# Design review: a nanobody against Voetvirus Gp25

The target was Gp25 from Voetvirus, possibly a single domain of the full protein. Its binding site combined hydrophobic helix and strand surfaces with loops bearing acidic and aromatic side chains.

Target sequence: MTTSDVAHRAVLFCKQNCGPCELTKEFVFAIRPQLTEYLTIMQKENHSALVEAYDLNLYPTLLVVDEYGHELQKIIGGKNVREHLVNILNTIRYNRNT

Starting nanobody (VHH): QVQLQESGGGLVQAGGSLRLSCAASGSDFLLYRMGWYRQAPGKQRELVAHSNVFGFTKYADSVKGRFTISRDNAKNTVYLQMNSLKPEDTAVYYCNALRGRRSGSIEDYWGQGTQVTVSS

This is the structural model for those sequences.
Amino acid sequence: MTTSDVAHRAVLFCKQNCGPCELTKEFVFAIRPQLTEYLTIMQKENHSALVEAYDLNLYPTLLVVDEYGHELQKIIGGKNVREHLVNILNTIRYNRNT
Amino acid sequence: QVQLQESGGGLVQAGGSLRLSCAASGSDFLLYRMGWYRQAPGKQRELVAHSNVFGFTKYADSVKGRFTISRDNAKNTVYLQMNSLKPEDTAVYYCNALRGRRSGSIEDYWGQGTQVTVSS
């Protein structure tokens, strides 16, 4: 019953030595902090169990999950991520508790 | 299978603090939402807090601002920092690990619990 209790979250998976990942992180840093609080950035090298569980093969990839860890969306590629990210975060922020 | 071991419970005076720990074994800690629940004698088990690796965090209204859940994913451990303790916080505190399956079902695991007693 809190104002920050959202149903979904976004996770951006990146890897080392990845130009599209760096461009996408730069894009993220330009987004309003109120939206990016629903986004977590992860490096694949530190999260092998998640990489395996969600079949993450290409980077960057944006994953949208619920609180139980069910995959709801997977957006592959830096250009695709940058095109959709703000809309996805807005949807997450305004679709609370459902 | 996930096995959970709680520690850090005990007797403390009102206004005091305790830190509970829950160590998880059996691998795949990153895939689980970790939580703390509590049950006082004669009452139903209730949520205290939960958190997953994706940043979902929730607190019961009765503990918000006083308790803090945190995770150390490298150590496969979840913590509950309990400040400004009140006698009504007296309960057995249980660690919980929860995960959604591809089939849509929910799996969960529970620790054996650790007693917290807050005296006046």

All structures and binding outcomes described here were computed, not measured. Numbering runs sequentially along each chain and follows no antibody scheme.

In the starting model, the binder's CDR1 loop lay against target Leu50 and Ala53. CDR2 covered the surface around target Met42 and Val65, and CDR3 met target Tyr68 and His70. Each edit was made on the current lead, initially this starting design.

## 1. p.Gly55Leu

The predicted verdict on p.Gly55Leu was much weaker binding. Gly55 in CDR2 had only grazed target Arg9, and with leucine the binder could not be placed reliably. The loop may need glycine's small size or backbone freedom.

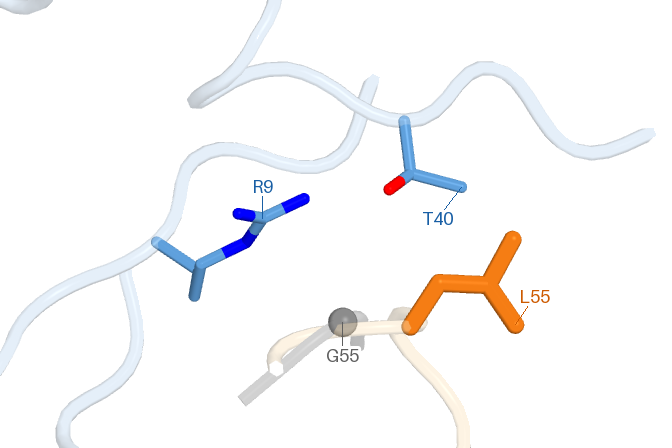
Binder p.Gly55Leu beside target Arg9 and Thr40, with the old residue gray, the new one orange and the target blue. In every panel, a dashed line is a polar contact in that particular model; the description keeps to bonds found in a majority of the models.

## 2. p.Gly100Ile

Next to the current lead, the p.Gly100Ile variant was predicted to bind better. Gly100 in CDR3 had shared a backbone hydrogen bond with target Tyr68. Isoleucine packed against that tyrosine and made a backbone hydrogen bond to target His70.

Binder Leu30 and Phe54 gained contacts with target His47 and Gly69, respectively. The binder lost Arg33's salt bridge to target Glu67, Leu98's contact with target Tyr68 and Arg101's hydrogen bond to target His70. Covering the tyrosine with a nonpolar side chain plausibly outweighed those losses. This design became the current lead.

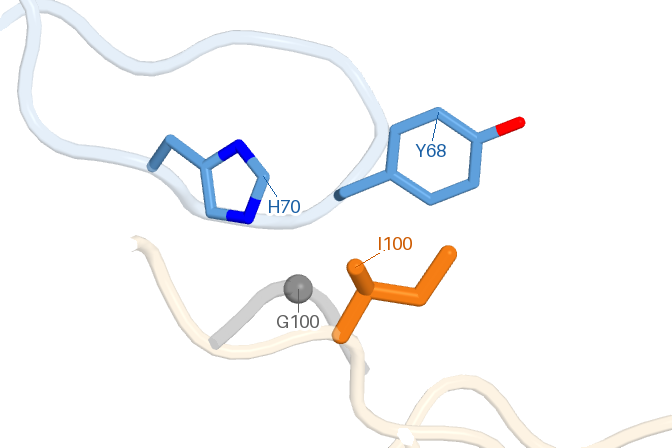
Binder p.Gly100Ile with target Tyr68 and His70.

## 3. p.Phe54Asp

Modelled binding after p.Phe54Asp deteriorated sharply. Phe54 in CDR2 had nestled among target Val11, Met42, Leu50, Tyr54, Val65 and Gly69. Aspartate gave no dependable pose, probably because it replaced a large ring with a charge that is costly to bury.

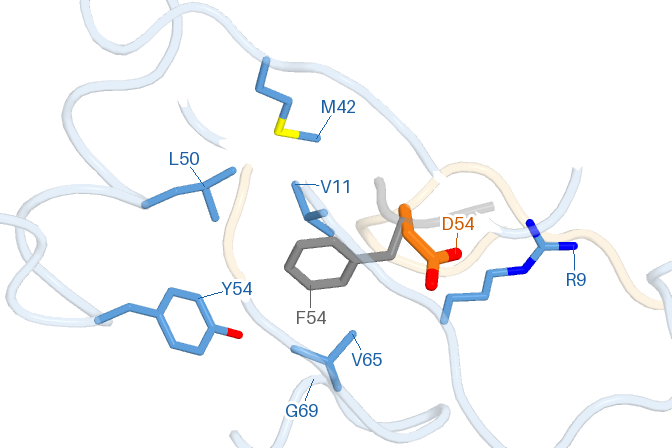
Binder p.Phe54Asp, overlaid on the earlier pose, among target Val11, Met42, Leu50, Tyr54 and Val65.

## 4. p.Leu31Ile

As for p.Leu31Ile, the binder ended up with much poorer predicted binding. Both isomers at this CDR1 position only brushed target Ala49, Leu50 and Ala53.

Binder Leu30 lost its packing against target His47 and Leu50, and Ile100 its hydrogen bond to target His70. Binder Phe56 gained contact with target Val65, and Arg102 a salt bridge to target Glu71, without compensating. Branching nearer the backbone may have shifted CDR1.

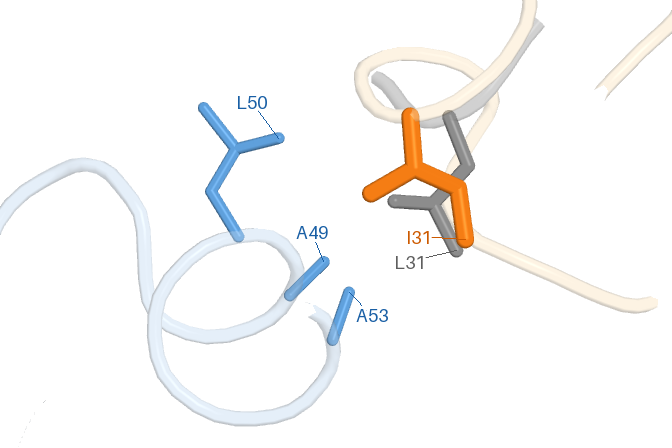
Binder p.Leu31Ile beside target Ala49, Leu50 and Ala53.

## 5. p.Leu31Glu

The p.Leu31Glu edit was flagged for a large predicted affinity loss. Leucine's light contact with target Ala49, Leu50 and Ala53 gave way to an uncertain binding orientation. Those nonpolar helix residues probably offered a carboxylate nothing in return for shedding water.

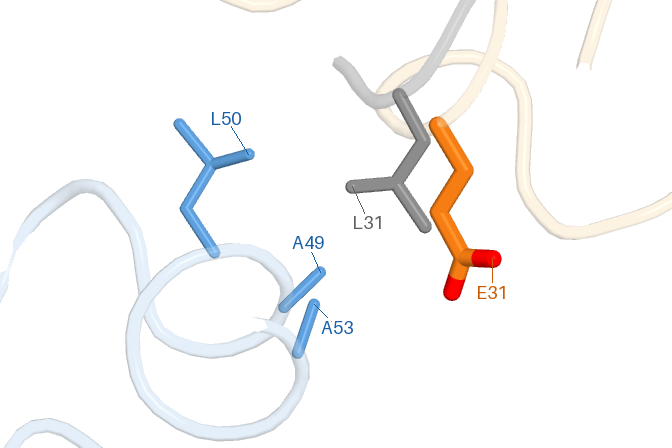
Binder p.Leu31Glu with target Ala49, Leu50 and Ala53.

## 6. p.Leu30Val

Computed binding with p.Leu30Val worsened greatly. Leu30 in CDR1 had rested against target His47 and Leu50, whereas valine yielded no trustworthy complex. The shorter, beta-branched side chain may have lacked the reach.

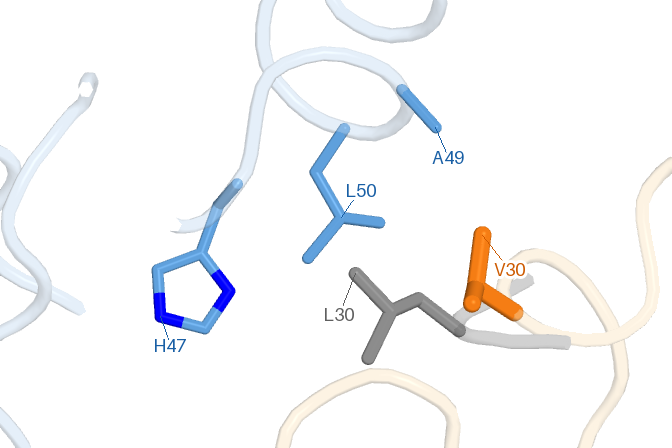
Binder p.Leu30Val near target His47, Ala49 and Leu50.

## 7. p.Asp28Asn

For p.Asp28Asn, the computed verdict was far weaker binding. Asp28 in CDR1 had touched target Ala49, and the variant had no well-defined placement. That contact did not explain why exchanging a carboxylate for a similarly sized amide cost so much.

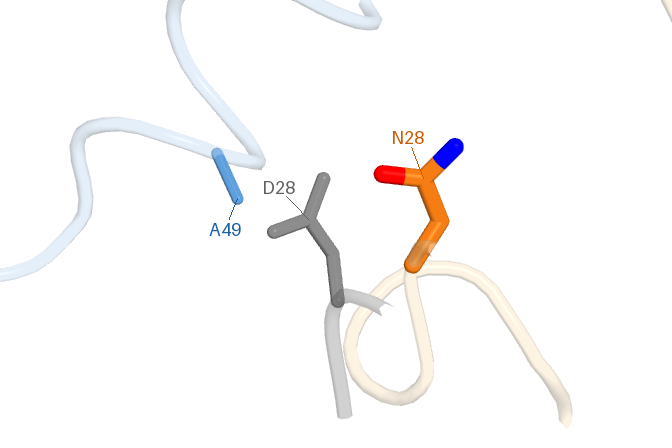
Binder p.Asp28Asn beside target Ala49.

## 8. p.Phe56Lys

Compared with the current lead, the p.Phe56Lys variant was expected to bind far worse. Phe56 in CDR2 had lain against target Ala7, His8, Arg9, Asp66 and Glu67. Lysine gave no reliable pose despite the acidic neighbours, suggesting that a broad, flat ring mattered more here than a complementary charge.

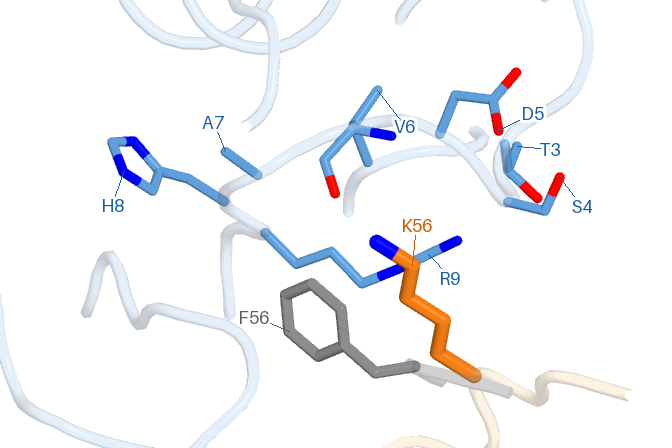
Binder p.Phe56Lys, overlaid on the earlier pose, beside target Thr3 through Arg9.

## 9. p.Gly55Ser

After p.Gly55Ser, predicted binding deteriorated severely. Glycine had scarcely met target Arg9, yet even serine left the binder's position unresolved. Together with the leucine result, this suggested that the CDR2 turn needs a conformation favored by glycine, or has no room for a side chain.

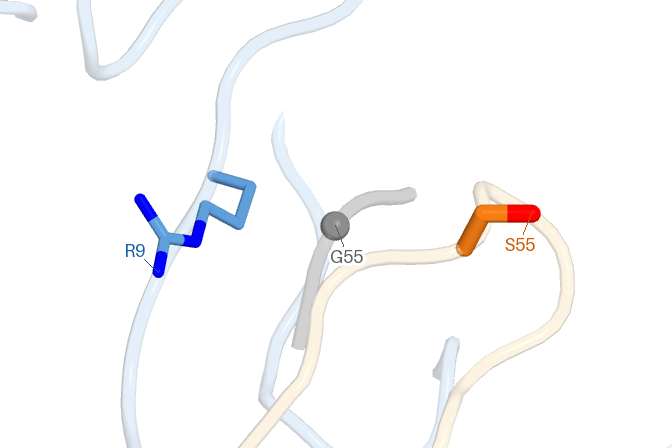
Binder p.Gly55Ser next to target Arg9.

## 10. p.Leu31Phe

With p.Leu31Phe, the binder ended up binding worse in the prediction. The ring packed against target Leu50 and Ala53, which leucine had only skimmed. However, binder Asp28 lost contact with target Ala49, and Leu30 with target His47 and Leu50. The larger residue seemed to gain its contacts at its neighbours' expense.

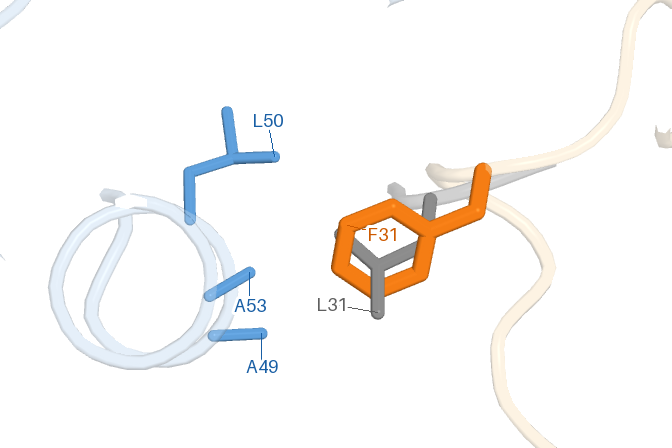
Binder p.Leu31Phe beside target Ala49, Leu50 and Ala53.

## 11. p.Ile106Gly

The p.Ile106Gly edit was flagged for a large predicted affinity gain. Neither residue at this CDR3 position held a steady target contact, so the effect was probably indirect, perhaps from letting the loop settle differently.

Binder Leu31 gained packing against target Ala49 and Leu50, and Val53 against target Met42. Binder Leu30 lost contact with target Leu50, as did Phe54 with target Gly69, and Ile100 lost its hydrogen bond to target His70. This design, which retained p.Gly100Ile, became the current lead.

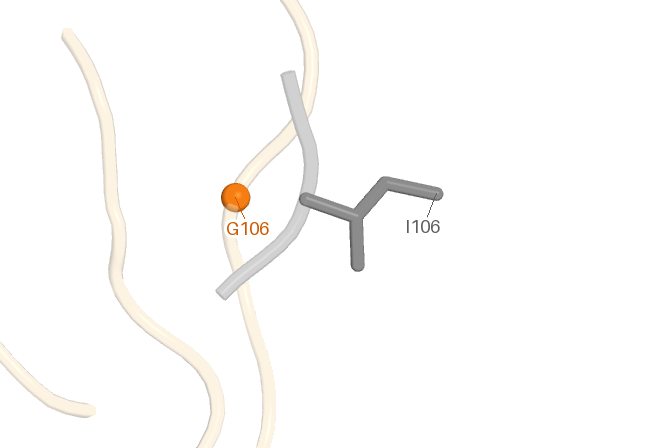
Binder p.Ile106Gly, with no target residue close enough to draw.

## 12. p.Thr57Gly

Modelled binding with p.Thr57Gly fell steeply. Thr57 had made only glancing contact with target Thr3 and Ser4, too little to explain the variant's lack of a dependable pose. Glycine may have loosened the CDR2 backbone that supports binder Phe56.

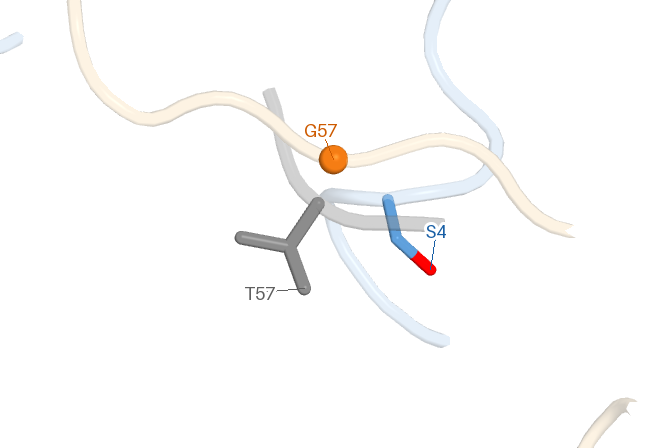
Binder p.Thr57Gly near target Ser4.

## 13. p.Arg102Leu

The verdict on p.Arg102Leu was much worse predicted binding. Arg102 in CDR3 had packed against target Tyr54 and Glu71 and shared a backbone hydrogen bond with Glu71, while sitting near the like-charged target Lys74. Leucine contacted target Ala53 and Tyr54 but no longer engaged Glu71.

Binder Leu30 gained contact with target Ala49, but Leu31 parted from target Leu50 and Val53 from target Met42, and Phe54 lost a backbone hydrogen bond to target Thr40. Leucine may have drawn CDR3 toward the helix and disturbed the wider fit.

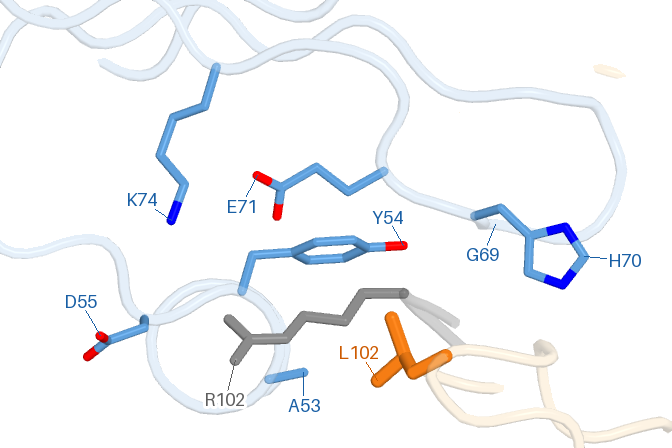
Binder p.Arg102Leu with target Ala53, Tyr54, Glu71 and Lys74.

## 14. p.Leu30Phe

Against the current lead, the p.Leu30Phe variant was predicted to bind far worse. Leucine had packed against target His47, while phenylalanine found no steady contact, and binder Phe56 lost touch with target Val6. Since valine had also fared badly, this position appeared to select for shape beyond simple hydrophobicity.

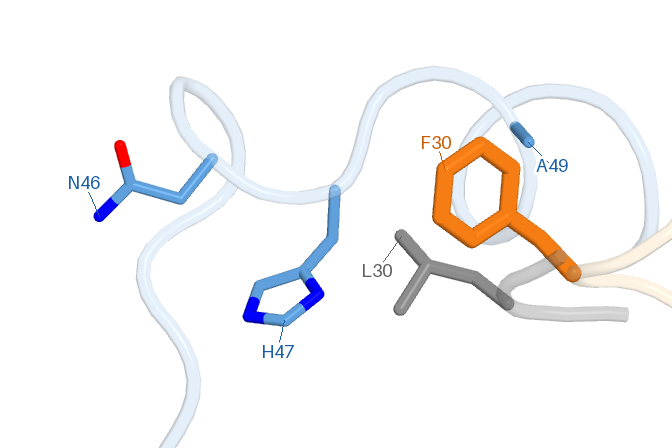
Binder p.Leu30Phe near target Asn46, His47 and Ala49.

## 15. p.Ile100Ser

Computed binding after p.Ile100Ser deteriorated greatly. Isoleucine had leaned on target Tyr68, and small, polar serine produced no convincing complex. This supported the inference that nonpolar cover for the tyrosine was valuable.

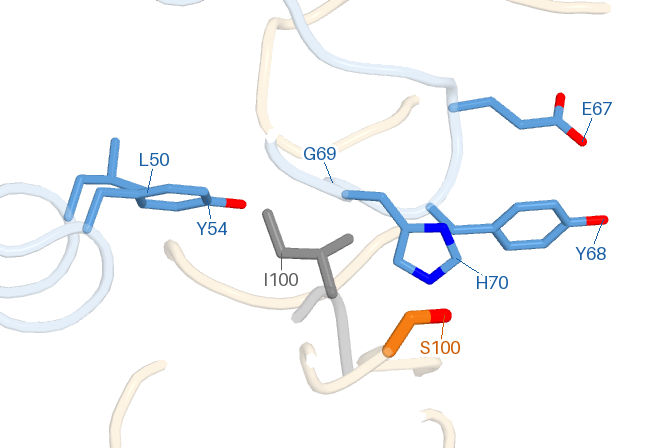
Binder p.Ile100Ser, overlaid on the earlier pose, near target Glu67, Tyr68, Gly69 and His70.

## 16. p.Phe54Leu

As for p.Phe54Leu, expected binding ended up far weaker. Phenylalanine had contacted target Val11, Met42, Leu50, Tyr54 and Val65, with backbone hydrogen bonds to target Arg9 and Thr40. Leucine kept the nonpolar character but, like aspartate, left the pose uncertain. The pocket probably required the ring's size and shape.

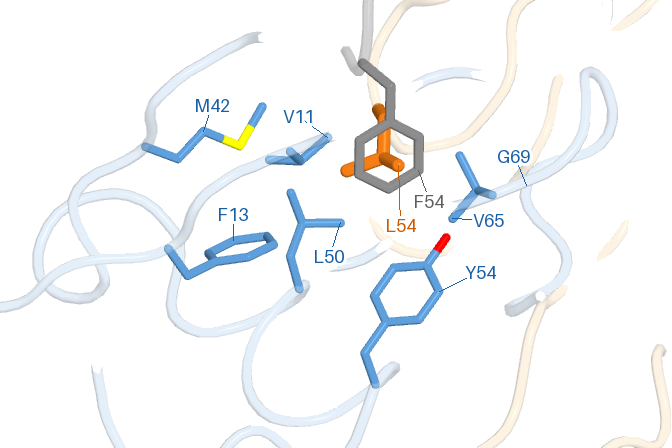
Binder p.Phe54Leu among target Val11, Phe13, Met42, Leu50, Tyr54 and Val65.

## 17. p.Arg102Pro

The p.Arg102Pro edit was flagged as making little difference to predicted affinity. Proline kept the packing against target Tyr54 and the backbone hydrogen bond with target Glu71, presumably through its carbonyl, since it has no amide hydrogen. It gave up the Glu71 packing and the charge near target Lys74.

Leucine had also removed that charge but lost the hydrogen bond, so backbone geometry seemed the more important feature. The edit was not carried forward.

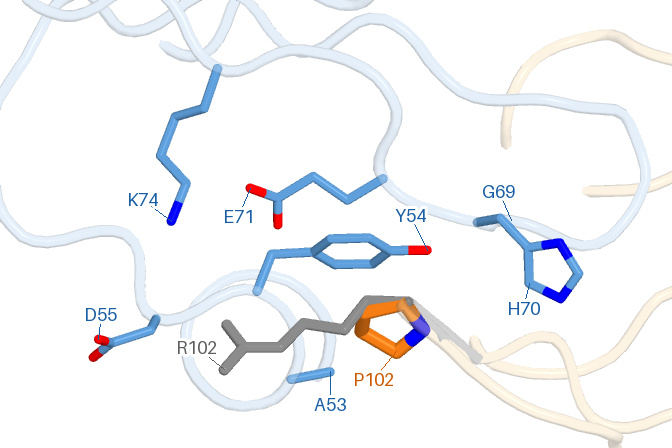
Binder p.Arg102Pro with target Tyr54, Glu71 and Lys74.

## 18. p.Leu31Tyr

Predicted binding with p.Leu31Tyr worsened sharply. Tyrosine contacted target Ala49 and Leu50 as leucine had, but binder Val53 lost contact with target Leu50, and Phe56 with target Val6. As with phenylalanine, extra bulk may have unsettled packing elsewhere.

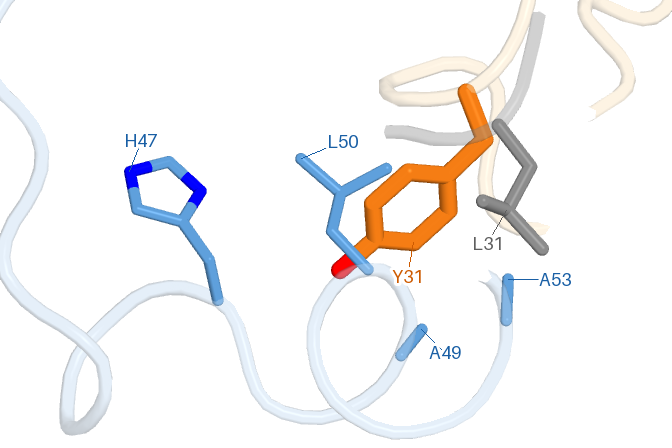
Binder p.Leu31Tyr beside target His47, Ala49, Leu50 and Ala53.

## The final design

Design 11, carrying p.Gly100Ile and p.Ile106Gly, was the best overall. It was predicted to bind far better than the start, and its interface was modelled with confidence.

Final sequence: QVQLQESGGGLVQAGGSLRLSCAASGSDFLLYRMGWYRQAPGKQRELVAHSNVFGFTKYADSVKGRFTISRDNAKNTVYLQMNSLKPEDTAVYYCNALRIRRSGSGEDYWGQGTQVTVSS

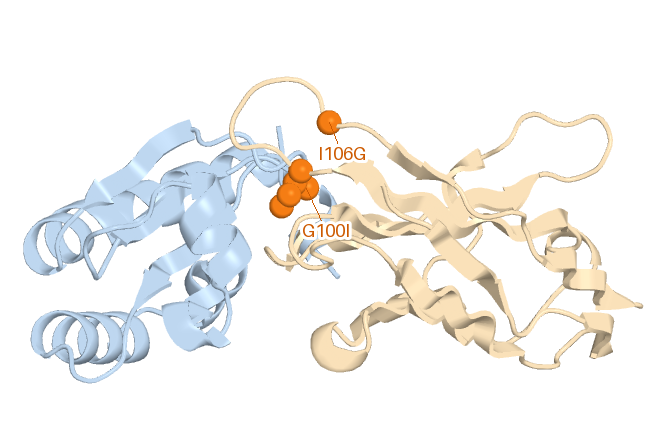
The final complex, with the target pale blue, the binder pale orange and side chains that differ from the start as orange spheres.

## What Gp25 wants from a binder

The predictions favored two aromatic anchors in CDR2: Phe54 among target Val11, Met42, Leu50, Tyr54 and Val65, and Phe56 against target segments Val6 to Arg9 and Val65 to Glu67. They disfavored the charged replacements tried at these anchors, leucine at binder position 54, and both side chains tried in place of Gly55.

In CDR1, they favored leucine at positions 30 and 31, facing target His47, Ala49 and Leu50. The beta-branched, aromatic and acidic substitutes tested all lowered predicted binding. Binder Asp28 and Thr57 were also worth keeping despite their sparse contacts.

In CDR3, the predictions favored nonpolar Ile100 against target Tyr68 over glycine or serine. Position 102 accepted arginine or proline, which both kept the backbone bond to target Glu71, but not leucine. At binder position 106, which lay off the final contact surface, glycine was strongly preferred to isoleucine.